The site on this target asks a binder to solve two problems at once. Much of it is greasy: side chains from neighboring helices form a nonpolar surface that rewards close, water-excluding contact. Around that surface lie charged and polar groups, a short strand and a loop, where a badly chosen charge or an unpaired polar group can cost more than it gives. The target was a HEAT repeat domain-containing protein from Pseudomonadota, and the binder was a 77-residue helical miniprotein. Both the complexes and the binding outcomes described here were computed from models, not measured.

Target sequence: MTGQGTRPEDVLPDDQDFTTIQGVRVRKGTIFAALKNIELLQSGDPELRAAALKTLRDLAPALVVLDLHRHFQCRDPEVEQLIADAAEKLEG

Starting binder sequence: SPISEEELNKMLEEFDGSEEGFKKILEELGKGKEKTKSDKAKIILDNIDDIAKLMKFFGASKESLKEFLKMVFKELN

In silico complex, binder last:
Amino acid sequence: MTGQGTRPEDVLPDDQDFTTIQGVRVRKGTIFAALKNIELLQSGDPELRAAALKTLRDLAPALVVLDLHRHFQCRDPEVEQLIADAAEKLEG
Amino acid sequence: SPISEEELNKMLEEFDGSEEGFKKILEELGKGKEKTKSDKAKIILDNIDDIAKLMKFFGASKESLKEFLKMVFKELN
Repeated sequence: MTGQGTRPEDVLPDDQDFTTIQGVRVRKGTIFAALKNIELLQSGDPELRAAALKTLRDLAPALVVLDLHRHFQCRDPEVEQLIADAAEKLEG
Repeated sequence: SPISEEELNKMLEEFDGSEEGFKKILEELGKGKEKTKSDKAKIILDNIDDIAKLMKFFGASKESLKEFLKMVFKELN
């Protein structure tokens, strides 16, 4: 394992369709990539977890501009923090 | 054809909080997707299955799911 998370381009590498919301590029693969990295978190492997968190930090702005953070109550404190950081940076 | 606010409220009253129930309401909202100007609503409604899985993984309550569905309806209208 290289410790790399799953990115949108890794799933849909030729997907050119994206929309910009609040300066954030959101692709149809973005939500799927978030799910794959959440699955890596749930593996229990510390290296996969670290890679998933790194990738989720990159994806978090897209989740925020879709208002997903307003309806989450994430039990994982590190995920909650990376989403909160992204929301603070975009909103204020 | 797009659903009305009254139709949504009825669906939300019957909503059981399940992933399948959540997806069915999003599918009904998606009938109005082509007419909306909201990029947010379009992205959500193009990714219904994955959105439902995300909300499940994060343990979204039945009330949180209802609030999300109301937000999507508001974006469509």

On the target, Ile31, Leu35, Ile38, Leu66 and Leu68 supplied most of the nonpolar surface. Thr19, Ile21 and Val26 lay on the strand side, with Arg27 and Lys28 in the adjoining loop. His71, Phe72, Gln73, Cys74 and Arg75 formed the far edge. The starting binder met this surface mainly with its helices 3, 4 and 5. Each step below was compared with the parent sequence, meaning the best design up to that point.

### Step 1: Phe68Leu

The edit Phe68Leu, on binder helix 5, was predicted to be harmless, with affinity about level, and the parent sequence was kept. Phe68 had rested against target Leu68 and His71; Leu68 of the binder kept only His71. Binder Asp50 and Leu54 also lost their contacts with target Ile31. Leucine is smaller but still nonpolar, which may be why the change was tolerated.

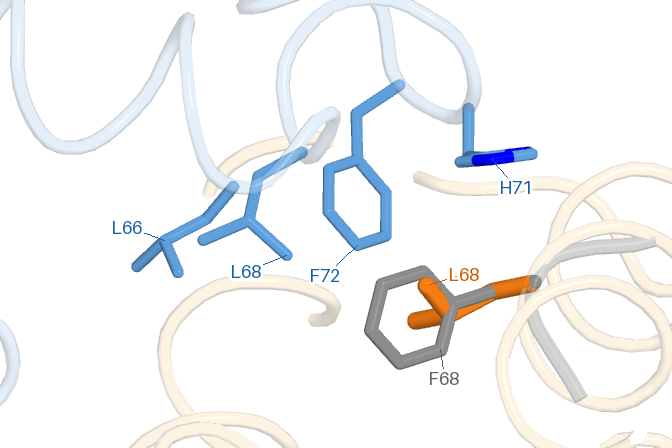
Close-up of Phe68Leu with target Leu66, Leu68, His71 and Phe72; the old side chain is gray, the new one orange and the target's residues blue. In every panel, a dashed line is a polar contact in that particular model; the description keeps to bonds found in a majority of the models.

### Step 2: Phe57Ala

The edit Phe57Ala, on binder helix 4, was predicted to bind about as well as the parent sequence, which was not replaced. Phe57 had packed against target Ile38 and Gln42, while Ala57 only grazed them. Elsewhere, binder Leu54 reached Ala34, Phe58 reached Ile83 and Met71 reached Asp67, although Asp50 lost Leu35 and Leu54 lost Ile31. The new contacts may have made up for the missing bulk.

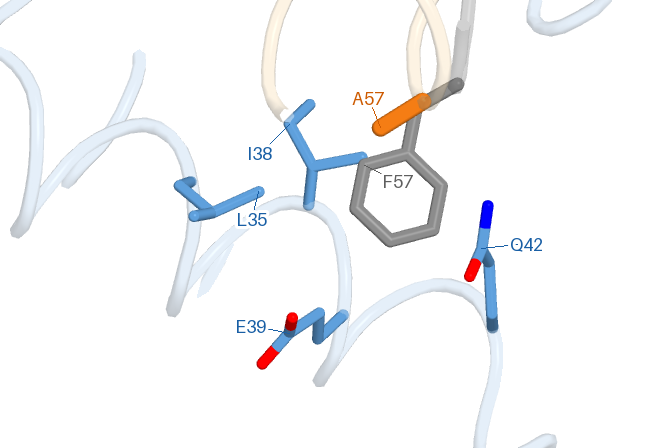
Close-up of Phe57Ala with target Leu35, Ile38, Glu39 and Gln42.

### Step 3: Ile43Asn + Met71Lys

Ile43Asn + Met71Lys, on binder helices 3 and 5, was predicted to bind worse, so the parent sequence stood. Asn43 still touched target Val26 and Leu66, as Ile43 had. Lys71 gained a hydrogen bond to His71 but came close to Arg70, another positive charge. Binder Ile51 also lost Leu68, and Leu54 lost Ile31. A polar asparagine against two nonpolar residues is a plausible cause, but the pair was not separated.

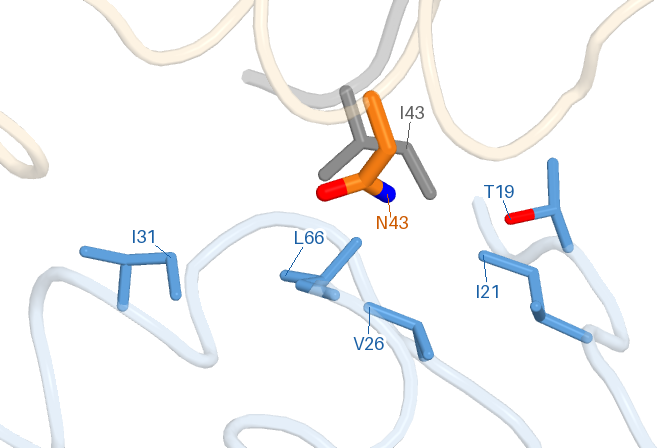
Close-up of Ile43Asn with target Thr19, Ile21, Val26, Ile31 and Leu66.

### Step 4: Lys53Asp + Phe57Leu

Lys53Asp + Phe57Leu, both on binder helix 4, was predicted to be helpful, and the edited design became the new parent sequence. Asp53 kept the contact that Lys53 had made with target Leu35. Leu57 held Ile38, gave up Gln42 and added Leu35. On the far edge, binder Ala60 and Leu65 now met Phe72, and the backbone of Phe68 hydrogen-bonded His71. Leucine's compact nonpolar shape may suit Leu35 and Ile38, but the two edits share the credit.

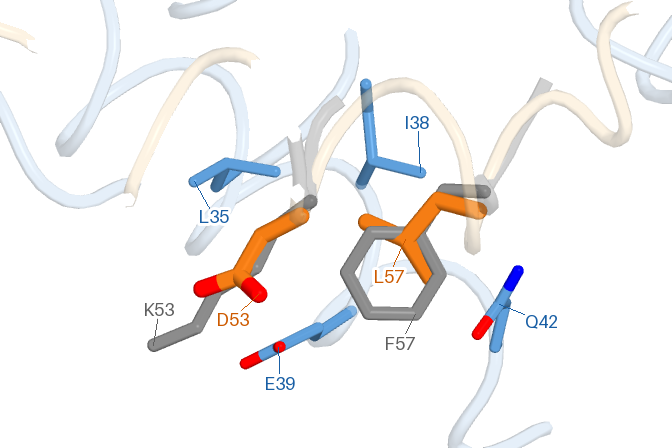
Close-up of Phe57Leu and Lys53Asp with target Leu35, Ile38, Glu39 and Gln42.

### Step 5: Phe58Ile

The edit Phe58Ile, in the loop after binder helix 4, was predicted to destabilize the complex, and the parent sequence was retained. Phe58 had spanned target Ile38, Phe72, Gln73 and Cys74; Ile58 met only Phe72. Ala60 and Leu65 of the binder lost Phe72 as well, and a backbone hydrogen bond to His71 passed from Phe68 to Ser64. The smaller side chain probably covered too little of this edge.

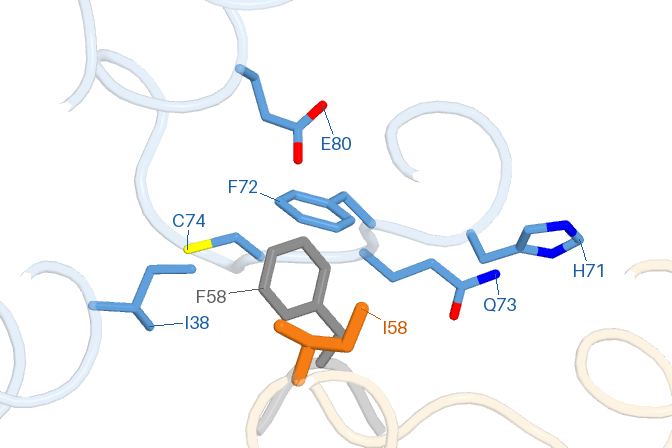
Close-up of Phe58Ile with target Ile38, His71, Phe72, Gln73, Cys74 and Glu80.

### Step 6: Ile43Phe

The edit Ile43Phe, on binder helix 3, was predicted to bind far better, and it was carried forward into the parent sequence. Ile43 had touched target Thr19, Val26 and Leu66. Phe43 gave up Thr19, kept the other two and extended to Arg27 and Lys28. Binder Phe22 also met Phe72, while Asn47 and Ile51 both lost Ile31. The larger aromatic side chain likely helped by covering more of the strand and its loop.

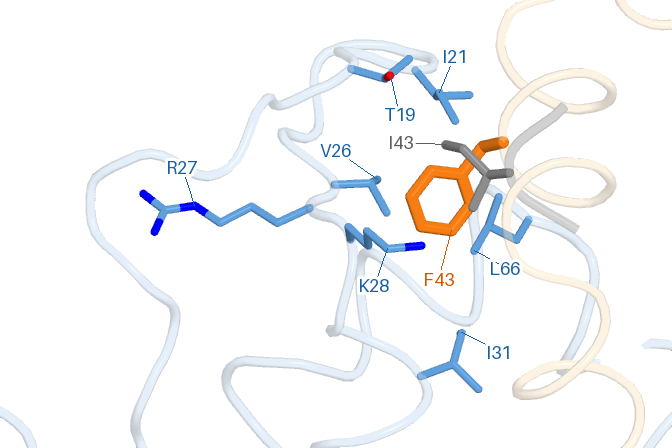
Close-up of Ile43Phe with target Thr19, Ile21, Val26, Arg27, Lys28, Ile31 and Leu66.

### Step 7: Phe43Ile + Met71Ala

For Phe43Ile + Met71Ala, on binder helices 3 and 5, predicted affinity was far lower, and the parent sequence kept its place. Ile43 returned to target Thr19 and Ile21 but lost Arg27 and Lys28. Ala71 no longer packed against Asp67 as Met71 had, and only brushed His71. Binder Phe22 lost Phe72, and Leu54 lost Ile31 and Leu68. Both edits removed bulk, which may explain the drop, though neither can be blamed alone.

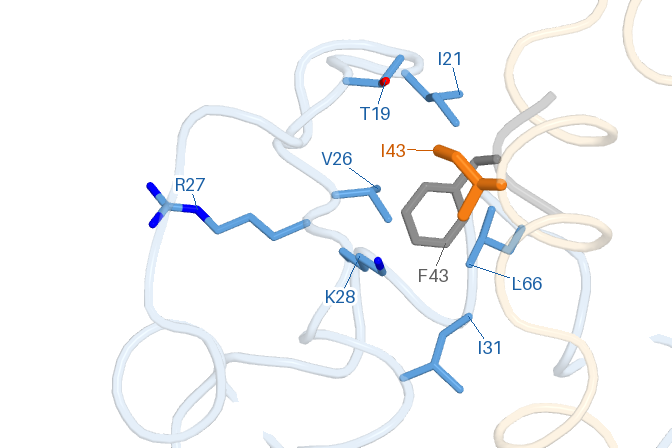
Close-up of Phe43Ile with target Thr19, Ile21, Val26, Arg27, Lys28, Ile31 and Leu66.

### Step 8: Leu65Phe

The edit Leu65Phe, on binder helix 5, was predicted to be very harmful, so Leu65 stayed in the parent sequence. Leu65 had packed against target Phe72, but Phe65 held no lasting contact with the target. Binder Phe22 lost Phe72 too, and Ile51 and Leu54 both lost Leu68. The larger ring was probably too big for the space that leucine had filled.

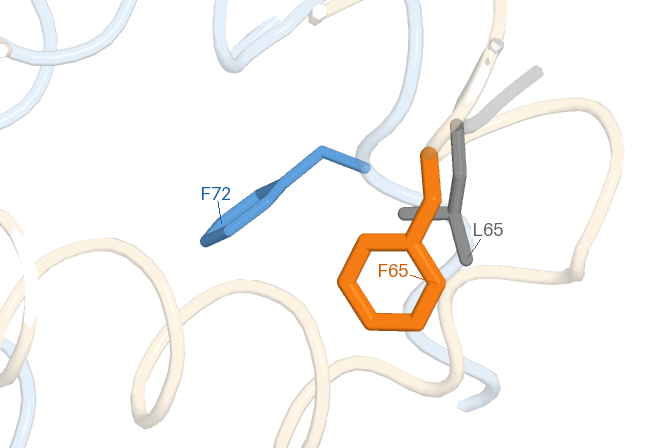
Close-up of Leu65Phe with target Phe72.

### Step 9: Phe68Leu

Phe68Leu, tried again on binder helix 5 but now in the newer parent sequence, was predicted to bind far worse and was not kept. By this stage Phe68 touched target Phe72 as well as Leu68 and His71. The leucine kept the last two and lost Phe72. Binder Phe22 also lost Phe72, and Met71 lost Asp67. In step 1 there had been no Phe72 contact at this position to lose, which may account for the different outcome.

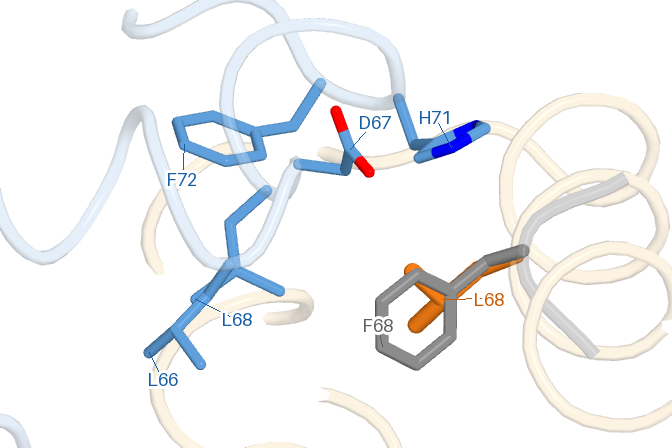
Close-up of Phe68Leu with target Leu66, Asp67, Leu68, His71 and Phe72.

### Step 10: Asp50Asn

The edit Asp50Asn, on binder helix 4, was predicted to destabilize the complex strongly, and the parent sequence remained in place. Asn50 met target Ile31 just as Asp50 had. The losses were elsewhere: binder Phe22 and Leu54 came away from Phe72, and Phe58 from Leu35. The two side chains are nearly the same size, so the lost negative charge is the obvious difference, but the contacts do not show why it mattered so much.

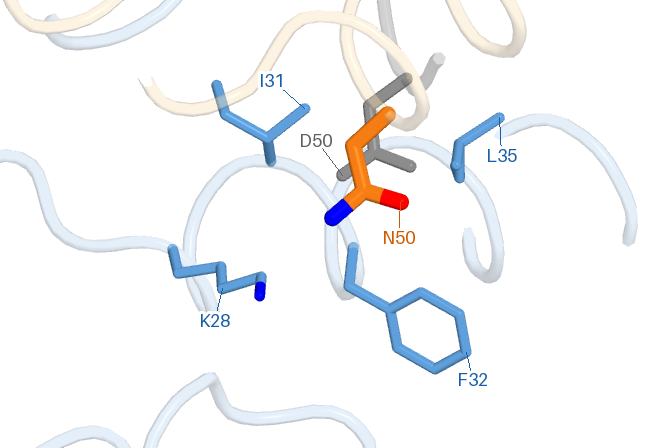
Close-up of Asp50Asn with target Lys28, Ile31, Phe32 and Leu35.

### Step 11: Phe43Ile + Leu57Pro

Phe43Ile + Leu57Pro, on binder helices 3 and 4, was predicted to make no real difference, and the parent sequence was left unchanged. Ile43 gave up target Arg27 and Lys28 and regained Thr19. Pro57 held Leu35 and Ile38, lost Glu39, and hydrogen-bonded Arg75 through its backbone. Those backbone bonds may have offset the smaller side chain at position 43, but the pair cannot show this.

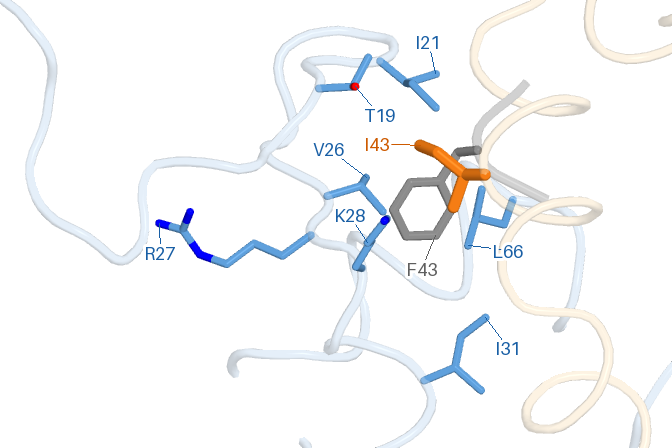
Close-up of Phe43Ile with target Thr19, Ile21, Val26, Arg27, Lys28, Ile31 and Leu66.

### Step 12: Ile51Asn

The edit Ile51Asn, on binder helix 4, was predicted to be severely harmful, and the parent sequence kept its isoleucine. Ile51 had packed against target Leu68, whereas Asn51 found no stable partner. Binder Phe22 lost Phe72, and the backbone hydrogen bond between Gly59 and target Gln73 disappeared. A polar side chain was likely a poor match for nonpolar Leu68.

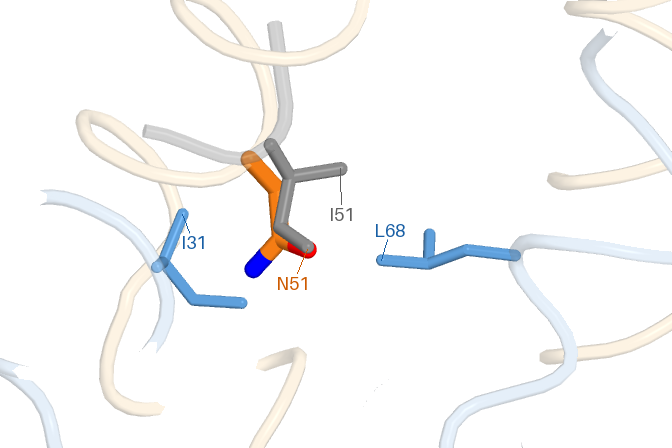
Close-up of Ile51Asn with target Ile31 and Leu68.

### Step 13: Phe22Tyr + Glu67Arg

With Phe22Tyr + Glu67Arg, on binder helices 2 and 5, the design was predicted to bind far worse, so neither edit was carried forward. Phe22 had rested on target Phe72; Tyr22 kept no steady contact. Arg67 lightly touched Arg70 and His71, where Glu67 had only grazed His71. Placing a positive charge beside Arg70 may have hurt, but the joint edit does not separate that from the loss at position 22.

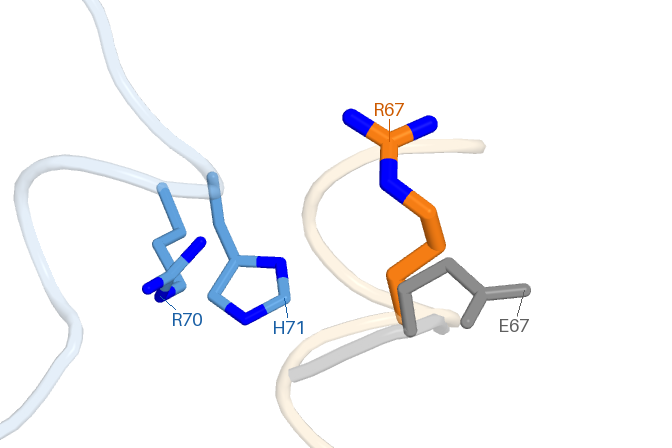
Close-up of Glu67Arg with target Arg70 and His71.

### Step 14: Lys40Arg + Glu67Trp

Lys40Arg + Glu67Trp, on binder helices 3 and 5, was predicted to lower affinity greatly, and the parent sequence went on unaltered. Lys40 had formed a salt bridge with target Asp67. Arg40 lost it, and its side chain hydrogen-bonded the backbone of Val65 while also touching Ile21. Trp67 made no more than the light contact with His71 that Glu67 had made. The broken charge pair may have contributed, but tryptophan's share is unknown.

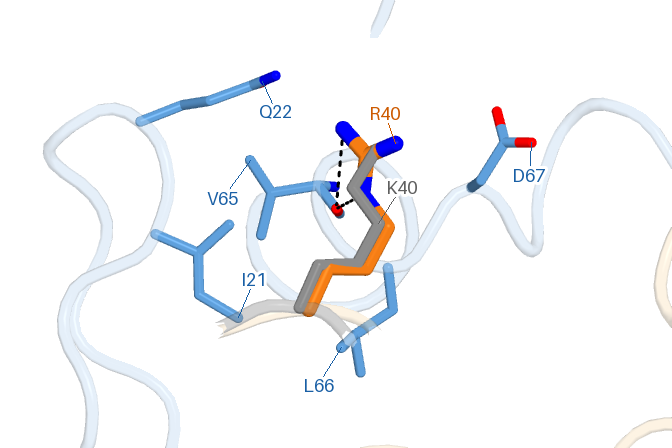
Close-up of Lys40Arg with target Ile21, Gln22, Val65, Leu66 and Asp67.

### Step 15: Gly59Ile

The edit Gly59Ile, in the loop after binder helix 4, was predicted to stabilize the complex, and it entered the parent sequence. Gly59 had offered target Gln73 a backbone-to-backbone hydrogen bond and nothing more. Ile59 kept that bond and also packed against Arg75. The gain probably came from adding a side chain where glycine has none.

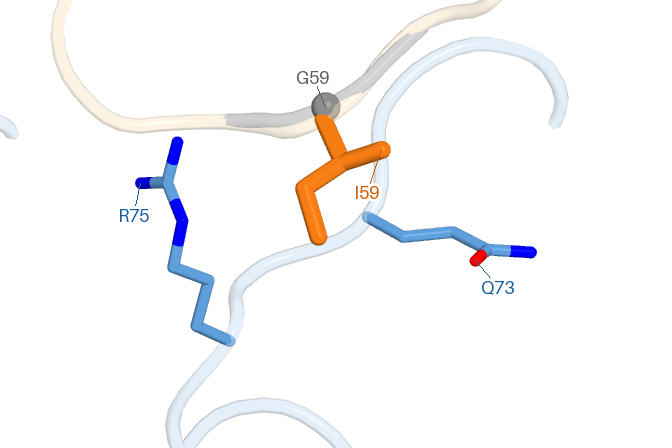
Close-up of Gly59Ile with target Gln73 and Arg75.

### Step 16: Phe22His + Leu54Tyr

Phe22His + Leu54Tyr, on binder helices 2 and 4, was predicted to bind worse, and the parent sequence was not changed. His22 lost the contact with target Phe72. Tyr54 gave up Ile31, kept Leu68 and Phe72, and added Leu35 and Leu63. More contacts at position 54 did not bring a better prediction; the loss of a nonpolar partner for Phe72 may be one reason, but the edits were not tested apart.

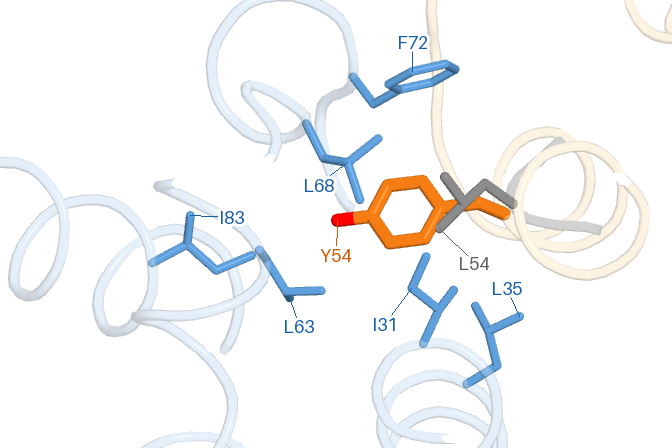
Close-up of Leu54Tyr with target Ile31, Leu35, Leu63, Leu68, Phe72 and Ile83.

### Step 17: Phe43Tyr + Lys56Asp

Phe43Tyr + Lys56Asp, on binder helices 3 and 4, was predicted to be neutral, and the parent sequence was kept. Tyr43 stayed against target Val26, Arg27 and Leu66, lost Lys28, and made a side-chain hydrogen bond to the backbone of Arg27. Asp56 lost the slight touch that Lys56 had made with Arg75. Keeping an aromatic ring at position 43 may explain why little changed.

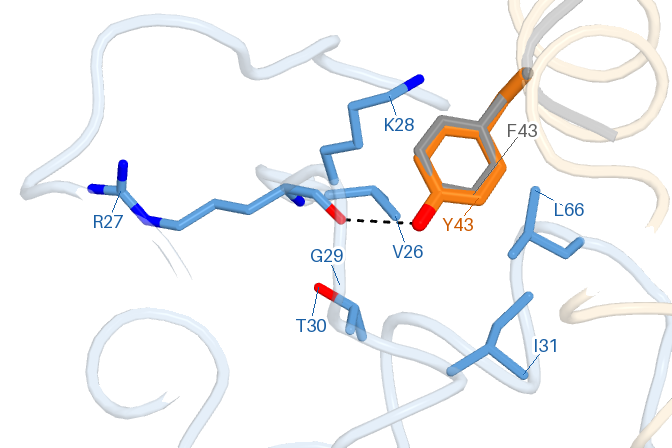
Close-up of Phe43Tyr with target Val26, Arg27, Lys28, Gly29, Thr30, Ile31 and Leu66.

### The resulting design

The best design overall was the one from step 15, carrying Ile43Phe, Lys53Asp, Phe57Leu and Gly59Ile. It was predicted to bind far better than the starting binder.

Final binder sequence: SPISEEELNKMLEEFDGSEEGFKKILEELGKGKEKTKSDKAKFILDNIDDIADLMKLFIASKESLKEFLKMVFKELN

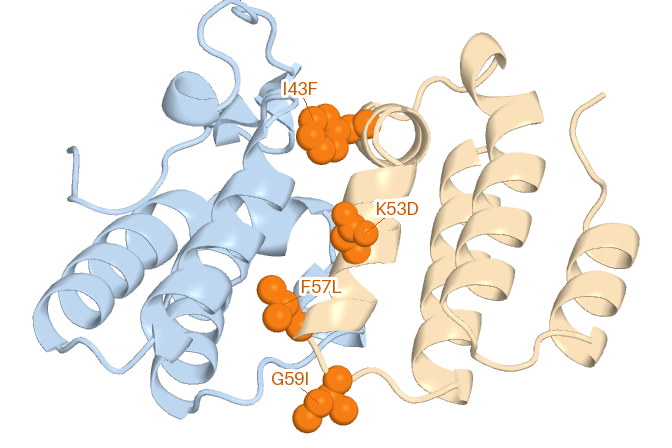
The whole final complex, with the target pale blue, the binder pale orange and the side chains that differ from the start shown as orange spheres.

### What this target wants from a binder

The predictions favored a continuous nonpolar face. At position 43, facing target Val26, Leu66 and the Arg27–Lys28 loop, they favored phenylalanine over isoleucine when that edit stood alone. Tyrosine was tolerated alongside a second edit, and a return to isoleucine was either neutral or very costly depending on its partner.

In the center, the predictions favored isoleucine at position 51 against Leu68, and aspartate at 50 beside Ile31; asparagine was strongly disfavored at both. Position 57 was more forgiving. Alanine was harmless there, and leucine came with a gain shared with Lys53Asp.

Along the His71–Arg75 edge, side-chain size mattered. The predictions favored phenylalanine at 58, leucine rather than phenylalanine at 65, and isoleucine rather than glycine at 59. Phenylalanine at 68 became important only in the improved background. Phenylalanine at 22 and leucine at 54 also look worth keeping, though their replacements were tested only in pairs.

Lysine at 40 could pair with target Asp67, and the one design that replaced it fared much worse, again with a second edit present. The predictions gave reason to avoid polar side chains against the nonpolar center and oversized ones at 65. More tentatively, they advised against extra positive charge near target Arg70.